Engineer: The target is a prenyltransferase, or possibly one domain of it: MSVTPAPAPTAGPAPHDALSLPGVLDAGQLHRSASYLARCQEDGGAIPWFPGGHTDVWDHVECAMALTVTGRSAPGHAEAARRAYLWLADSRAPGGGWPAKFRQGVPVTRLREANHAAYPAVGLFHHLLVTGDTAFAERMWPVVEEGLEFVLALRGEHGEILWARSENGAPGDHALLTVCASVHHALRCGAALAARLGRSRPAWTAAADRLAVLINGHEDLFADRGRFSMDWFYPVLGGAVRGAAAKERIAERWDRFVVPGLGVRCVSDQPWVTAAETSELVLALAAVGDVDAGVRLLRDVQHLRDADDGAYWTGYQFAEQVRWPVERSTWTSAAVILAVDALTGTTPGSRVFLHTWDGDPAD

The starting design is a 72-residue minibinder: MTKEELKEFVYENLSEELQEIYDIIEDSLETEEQREQMKEVIEKFVALGDDEKIKEMLLIRLIASGKEEELI

How does it sit?

Analyst: Binder helices 3 and 4 gather around the target's Trp324, and helix 4 also covers Trp272 and Pro325. The binder loop carrying Glu30 and Thr31 meets the target's Phe50, while the acidic tail pairs with the target's Arg225 and Arg227. Every structure and binding effect here is computed, not measured.

Engineer: What would you expect from E69F, in the tail?

Analyst: Stronger predicted binding, so it becomes the running best. The binder's Glu69 forms a salt bridge with the target's Arg225, whereas phenylalanine only grazes that residue. These contacts don't explain the gain.

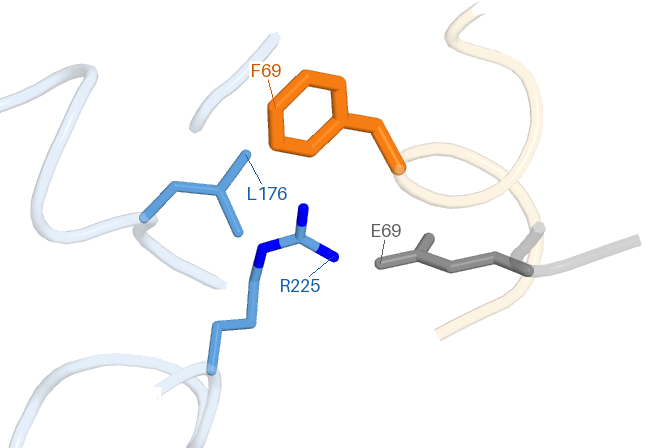
E69F, with the old side chain overlaid in gray, the new one in orange, and target Leu176 and Arg225 in blue. The close-ups each come from a single predicted structure, whose polar contacts are dashed; the text counts only contacts that most of the models share.

Engineer: Does I72L, at the chain's end, hurt binding?

Analyst: No, predicted binding is essentially unchanged, and Ile72 stays. Isoleucine has no steady partner, while leucine reaches the target's Arg225, and the binder's Ser65 gains a backbone hydrogen bond to the target's Lys101. Extra contacts need not improve a design.

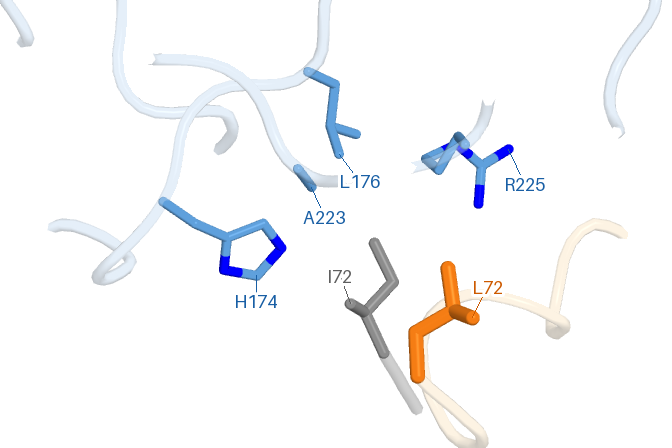
I72L, with target His174, Leu176 and Arg225.

Engineer: Does the A64S mutant, in helix 4, bind more tightly than the running best?

Analyst: No, modelled binding is weaker, so Ala64 stays. Both side chains rest against the target's Trp272 and Pro325. Serine's hydroxyl may give up water there without a compensating hydrogen bond.

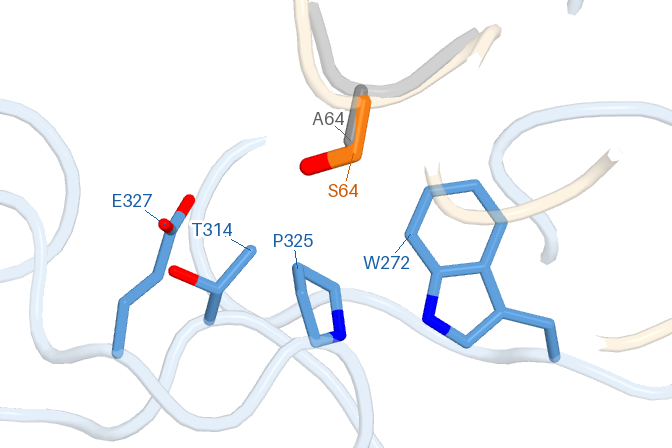
A64S, with target Trp272 and Pro325.

Engineer: What should I expect from F69N?

Analyst: Expect roughly unchanged binding, so Phe69 remains. Asparagine replaces a glancing contact with a hydrogen bond to the target's Arg225, and also meets its Trp163 and Leu176. This suggests that position 69 doesn't require a ring.

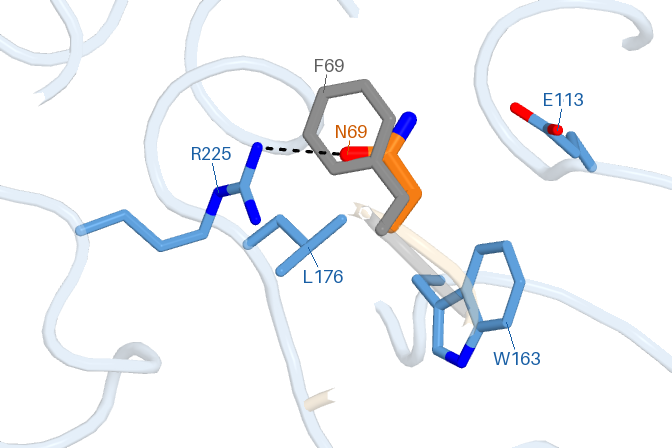
F69N, with target Trp163, Leu176 and Arg225.

Engineer: Is R61F, in helix 4, harmful?

Analyst: No, it is predicted to help, and joins E69F in the running best. The binder's Arg61 touches the target's Pro325 and forms a salt bridge with its Glu327. Phenylalanine gives up the bridge but lies against both Trp324 and Pro325. Covering those rings may be worth more than a charge pair that competes with water.

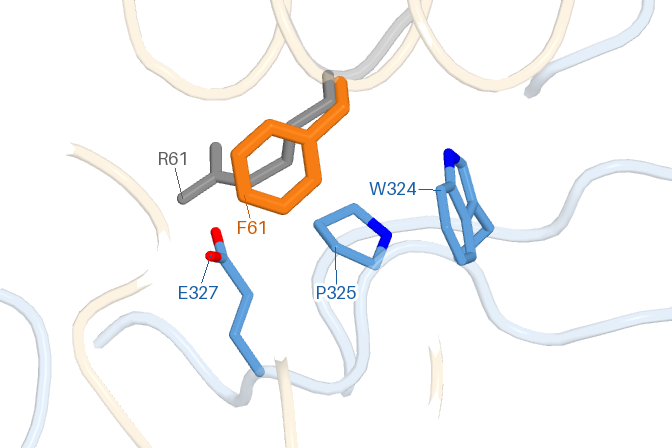
R61F, with target Trp324, Pro325 and Glu327.

Engineer: Does E56K, in the same helix, tighten binding?

Analyst: No, predicted binding is far weaker, and it is dropped. The binder's Glu56 sits against the target's Pro271 and hydrogen-bonds to its Gln317. Lysine, whose charged tip cannot accept a hydrogen bond, finds no steady partner.

The loss may also reflect wider changes. The binder's Lys44 loses a salt bridge to the target's Glu320, binder Phe69 loses a contact with target Leu176, and binder Gln34 shifts from target Val326 to Phe50.

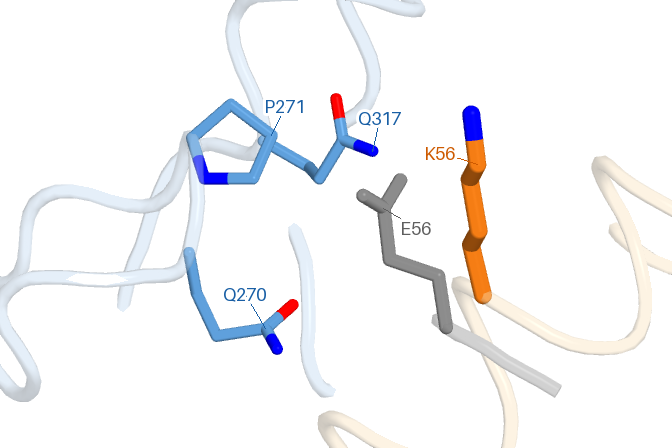
E56K, with target Pro271 and Gln317.

Engineer: What would I60G do, a turn further along?

Analyst: Expect much weaker binding, so Ile60 stays. Isoleucine nestles against the target's Gln270, Trp272 and Trp324, which glycine hardly reaches. Removing the side chain probably leaves a hollow between the tryptophans, and glycine may also loosen the helix.

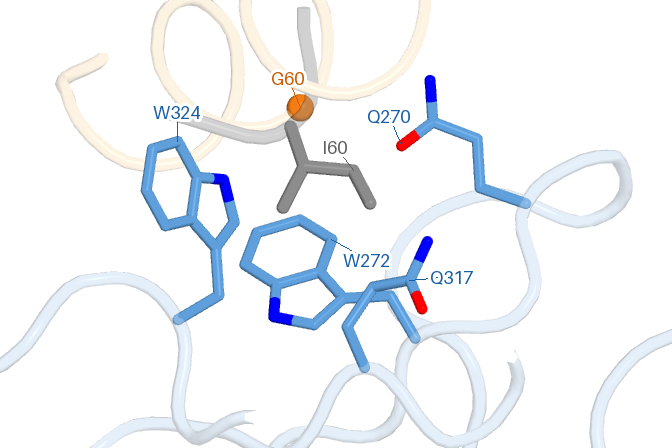
I60G, with target Gln270, Trp272 and Trp324.

Engineer: Does F69W hurt?

Analyst: No, computed binding is about the same, and it isn't kept. In the current running best, Phe69 lies against the target's Leu176 and Arg225. Tryptophan only skims Arg225, so its larger ring seems to go unused.

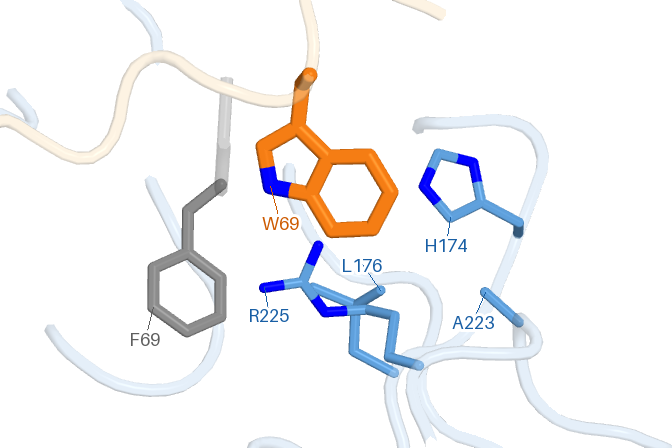
F69W, with the old binder overlaid on the new pose, and target Leu176 and Arg225.

Engineer: Does the Y22F mutant, in helix 2, bind more tightly?

Analyst: No, the prediction is essentially unchanged, so Tyr22 stays. Neither residue has a steady contact with the target, which is probably why the hydroxyl makes little difference.

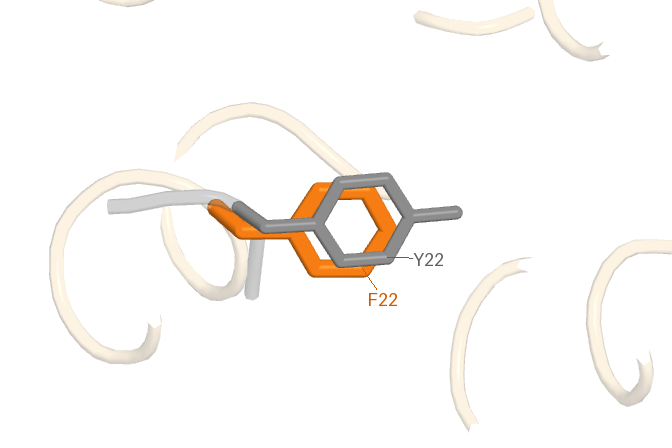
Y22F, with no target residue near enough to draw.

Engineer: What do you expect from V41L, in helix 3?

Analyst: Roughly equal predicted binding, and Val41 remains. Both residues touch the target's Trp324, and the binder's Glu68 gains packing against the target's Arg225. Either aliphatic side chain appears adequate at position 41.

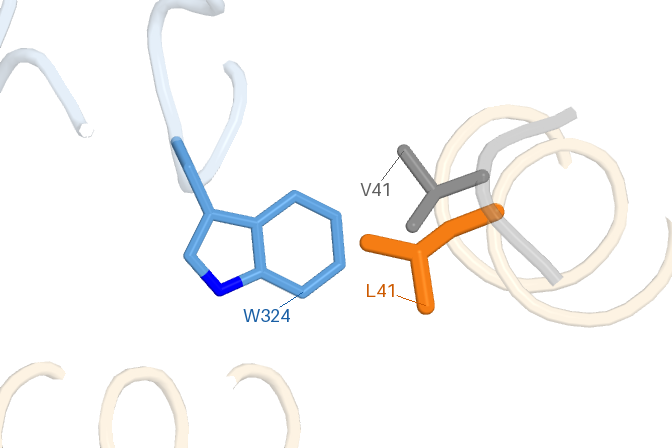
V41L, with target Trp324.

Engineer: Does Q34N, in that helix, hurt binding?

Analyst: Yes, the predicted loss is large, and it is discarded. The binder's Gln34 touches the target's Val326 and hydrogen-bonds to its Glu327. Asparagine carries the same amide on a shorter arm and may fall short. That is tentative, because this mutant cannot be placed reliably on the target.

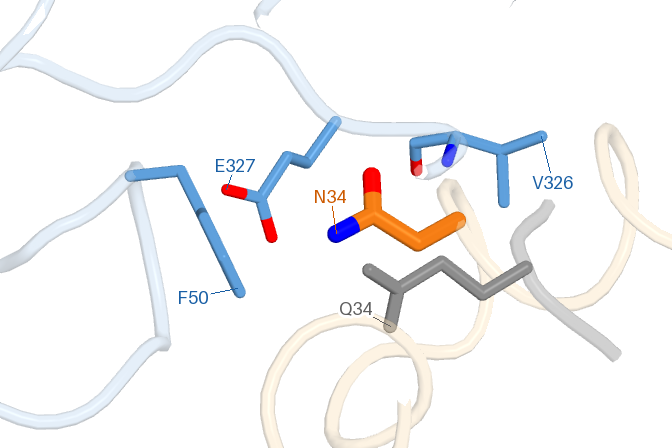
Q34N, with target Phe50, Val326 and Glu327.

Engineer: Does Q34K give tighter binding than the running best?

Analyst: No, modelled binding is about level, so Gln34 stays. Lysine keeps the contact with the target's Val326 and forms a salt bridge with its Glu327, supporting the idea that reach matters. Meanwhile, the binder's Glu30 loses its contact with the target's Gly53 and its hydrogen bonds to His54, possibly offsetting any gain.

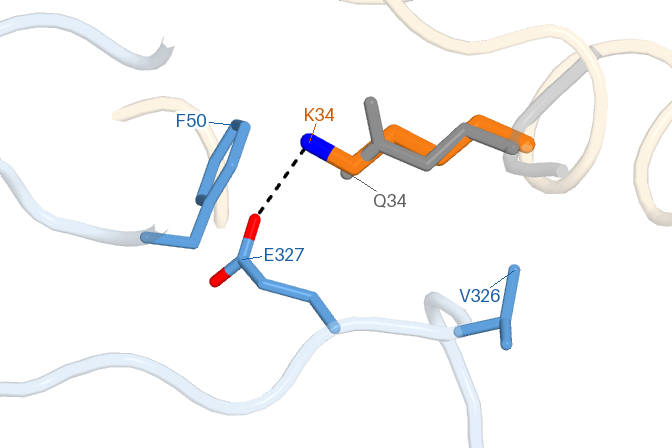
Q34K, with target Phe50, Val326 and Glu327.

Engineer: What would happen with T31D, in the loop before helix 3?

Analyst: Expect weaker binding, so Thr31 is retained. Threonine leans on the target's Phe50, while aspartate scarcely reaches it. A carboxylate probably suits that aromatic surface less well than threonine's methyl group does.

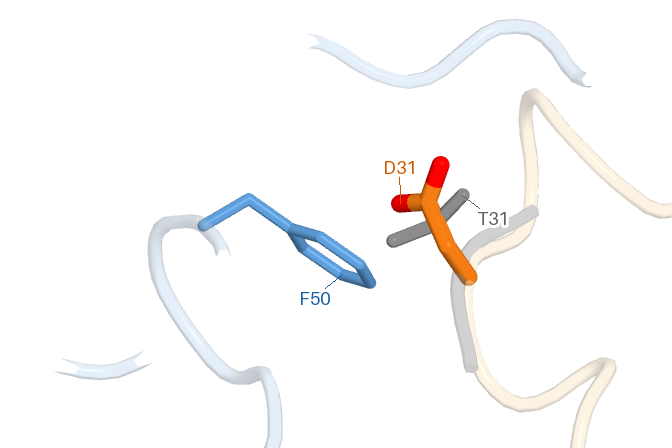
T31D, with target Phe50.

Engineer: Does the neighboring mutation E30Y hurt?

Analyst: Yes, predicted binding weakens, and Glu30 stays. Glutamate touches the target's Phe50 and Gly53, hydrogen-bonds to the backbone and side chain of His54, and pairs with Arg103. Tyrosine keeps only Phe50 and hydrogen-bonds to the target's Glu327 instead.

The binder's Leu29 and Thr31 gain contacts, but its Gln34 loses the target's Val326 and Glu327, and its Gln37 loses a hydrogen bond to the target's Arg323 backbone. The new packing apparently cannot replace that polar network.

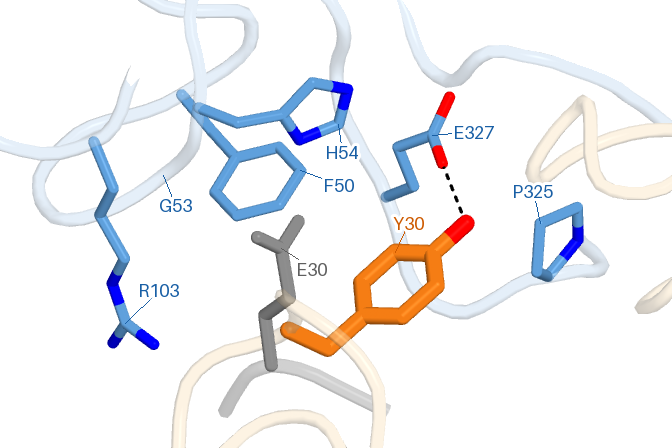
E30Y, with target Phe50, His54, Arg103 and Glu327.

Engineer: Is the F69A mutant a tighter binder?

Analyst: No, it is predicted to bind about equally, and Phe69 stays. Alanine only brushes the target's Leu176 and Arg225, where phenylalanine rests, along with Trp163 and His174. Since asparagine, tryptophan and alanine all match phenylalanine, the earlier gain may come from removing glutamate.

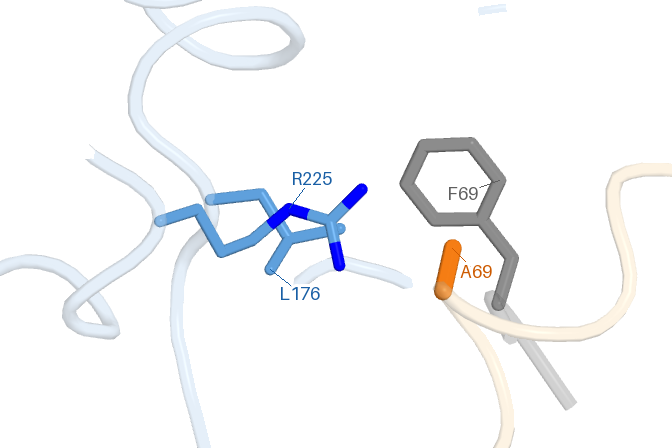
F69A, with target Leu176 and Arg225.

Engineer: What would you expect from I60L?

Analyst: Little change in predicted binding, so Ile60 remains. Leucine meets the same target residues, Gln270, Trp272 and Trp324, and the binder's Gln37 gains contact with the target's Pro325. Set beside glycine, this suggests that nonpolar bulk matters more than exact branching.

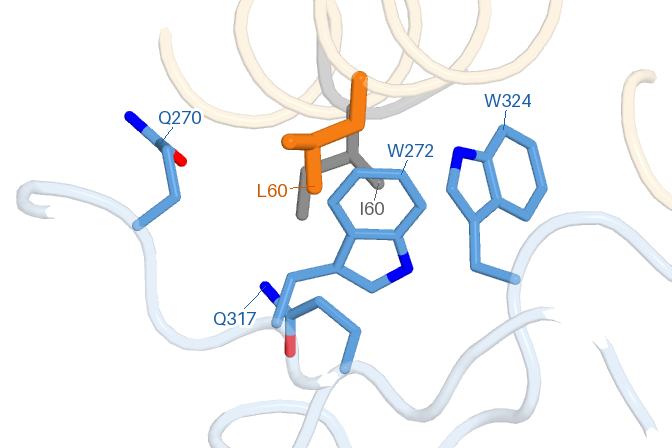
I60L, with target Gln270, Trp272 and Trp324.

Engineer: Which design is best overall?

Analyst: E69F/R61F, which has a confidently modelled interface and is predicted to bind better than the start: MTKEELKEFVYENLSEELQEIYDIIEDSLETEEQREQMKEVIEKFVALGDDEKIKEMLLIFLIASGKEFELI

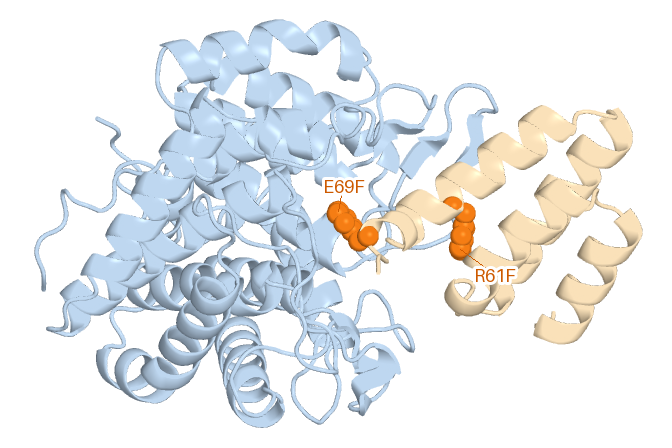
The final complex, with the target pale blue, the binder pale orange, and the E69F/R61F side chains as orange spheres.

Engineer: So what does this target want from a binder?

Analyst: The predictions favor nonpolar cover for the target's Trp272, Trp324 and Pro325. On the binder, that means isoleucine or leucine at 60, phenylalanine at 61, alanine at 64, and valine or leucine at 41.

Around that patch, they favor binder Glu56 for target Gln317, Glu30 for target His54 and Arg103, Thr31 against target Phe50, and a long hydrogen-bond donor, glutamine or lysine, at 34 for target Glu327. Binder position 69 accepts varied side chains, with glutamate the least favored of those tried.

They argue against stripping the side chain at 60, reversing the charge at 56 and shortening the one at 34 most strongly, and also against a hydroxyl at 64, aspartate at 31 and tyrosine at 30.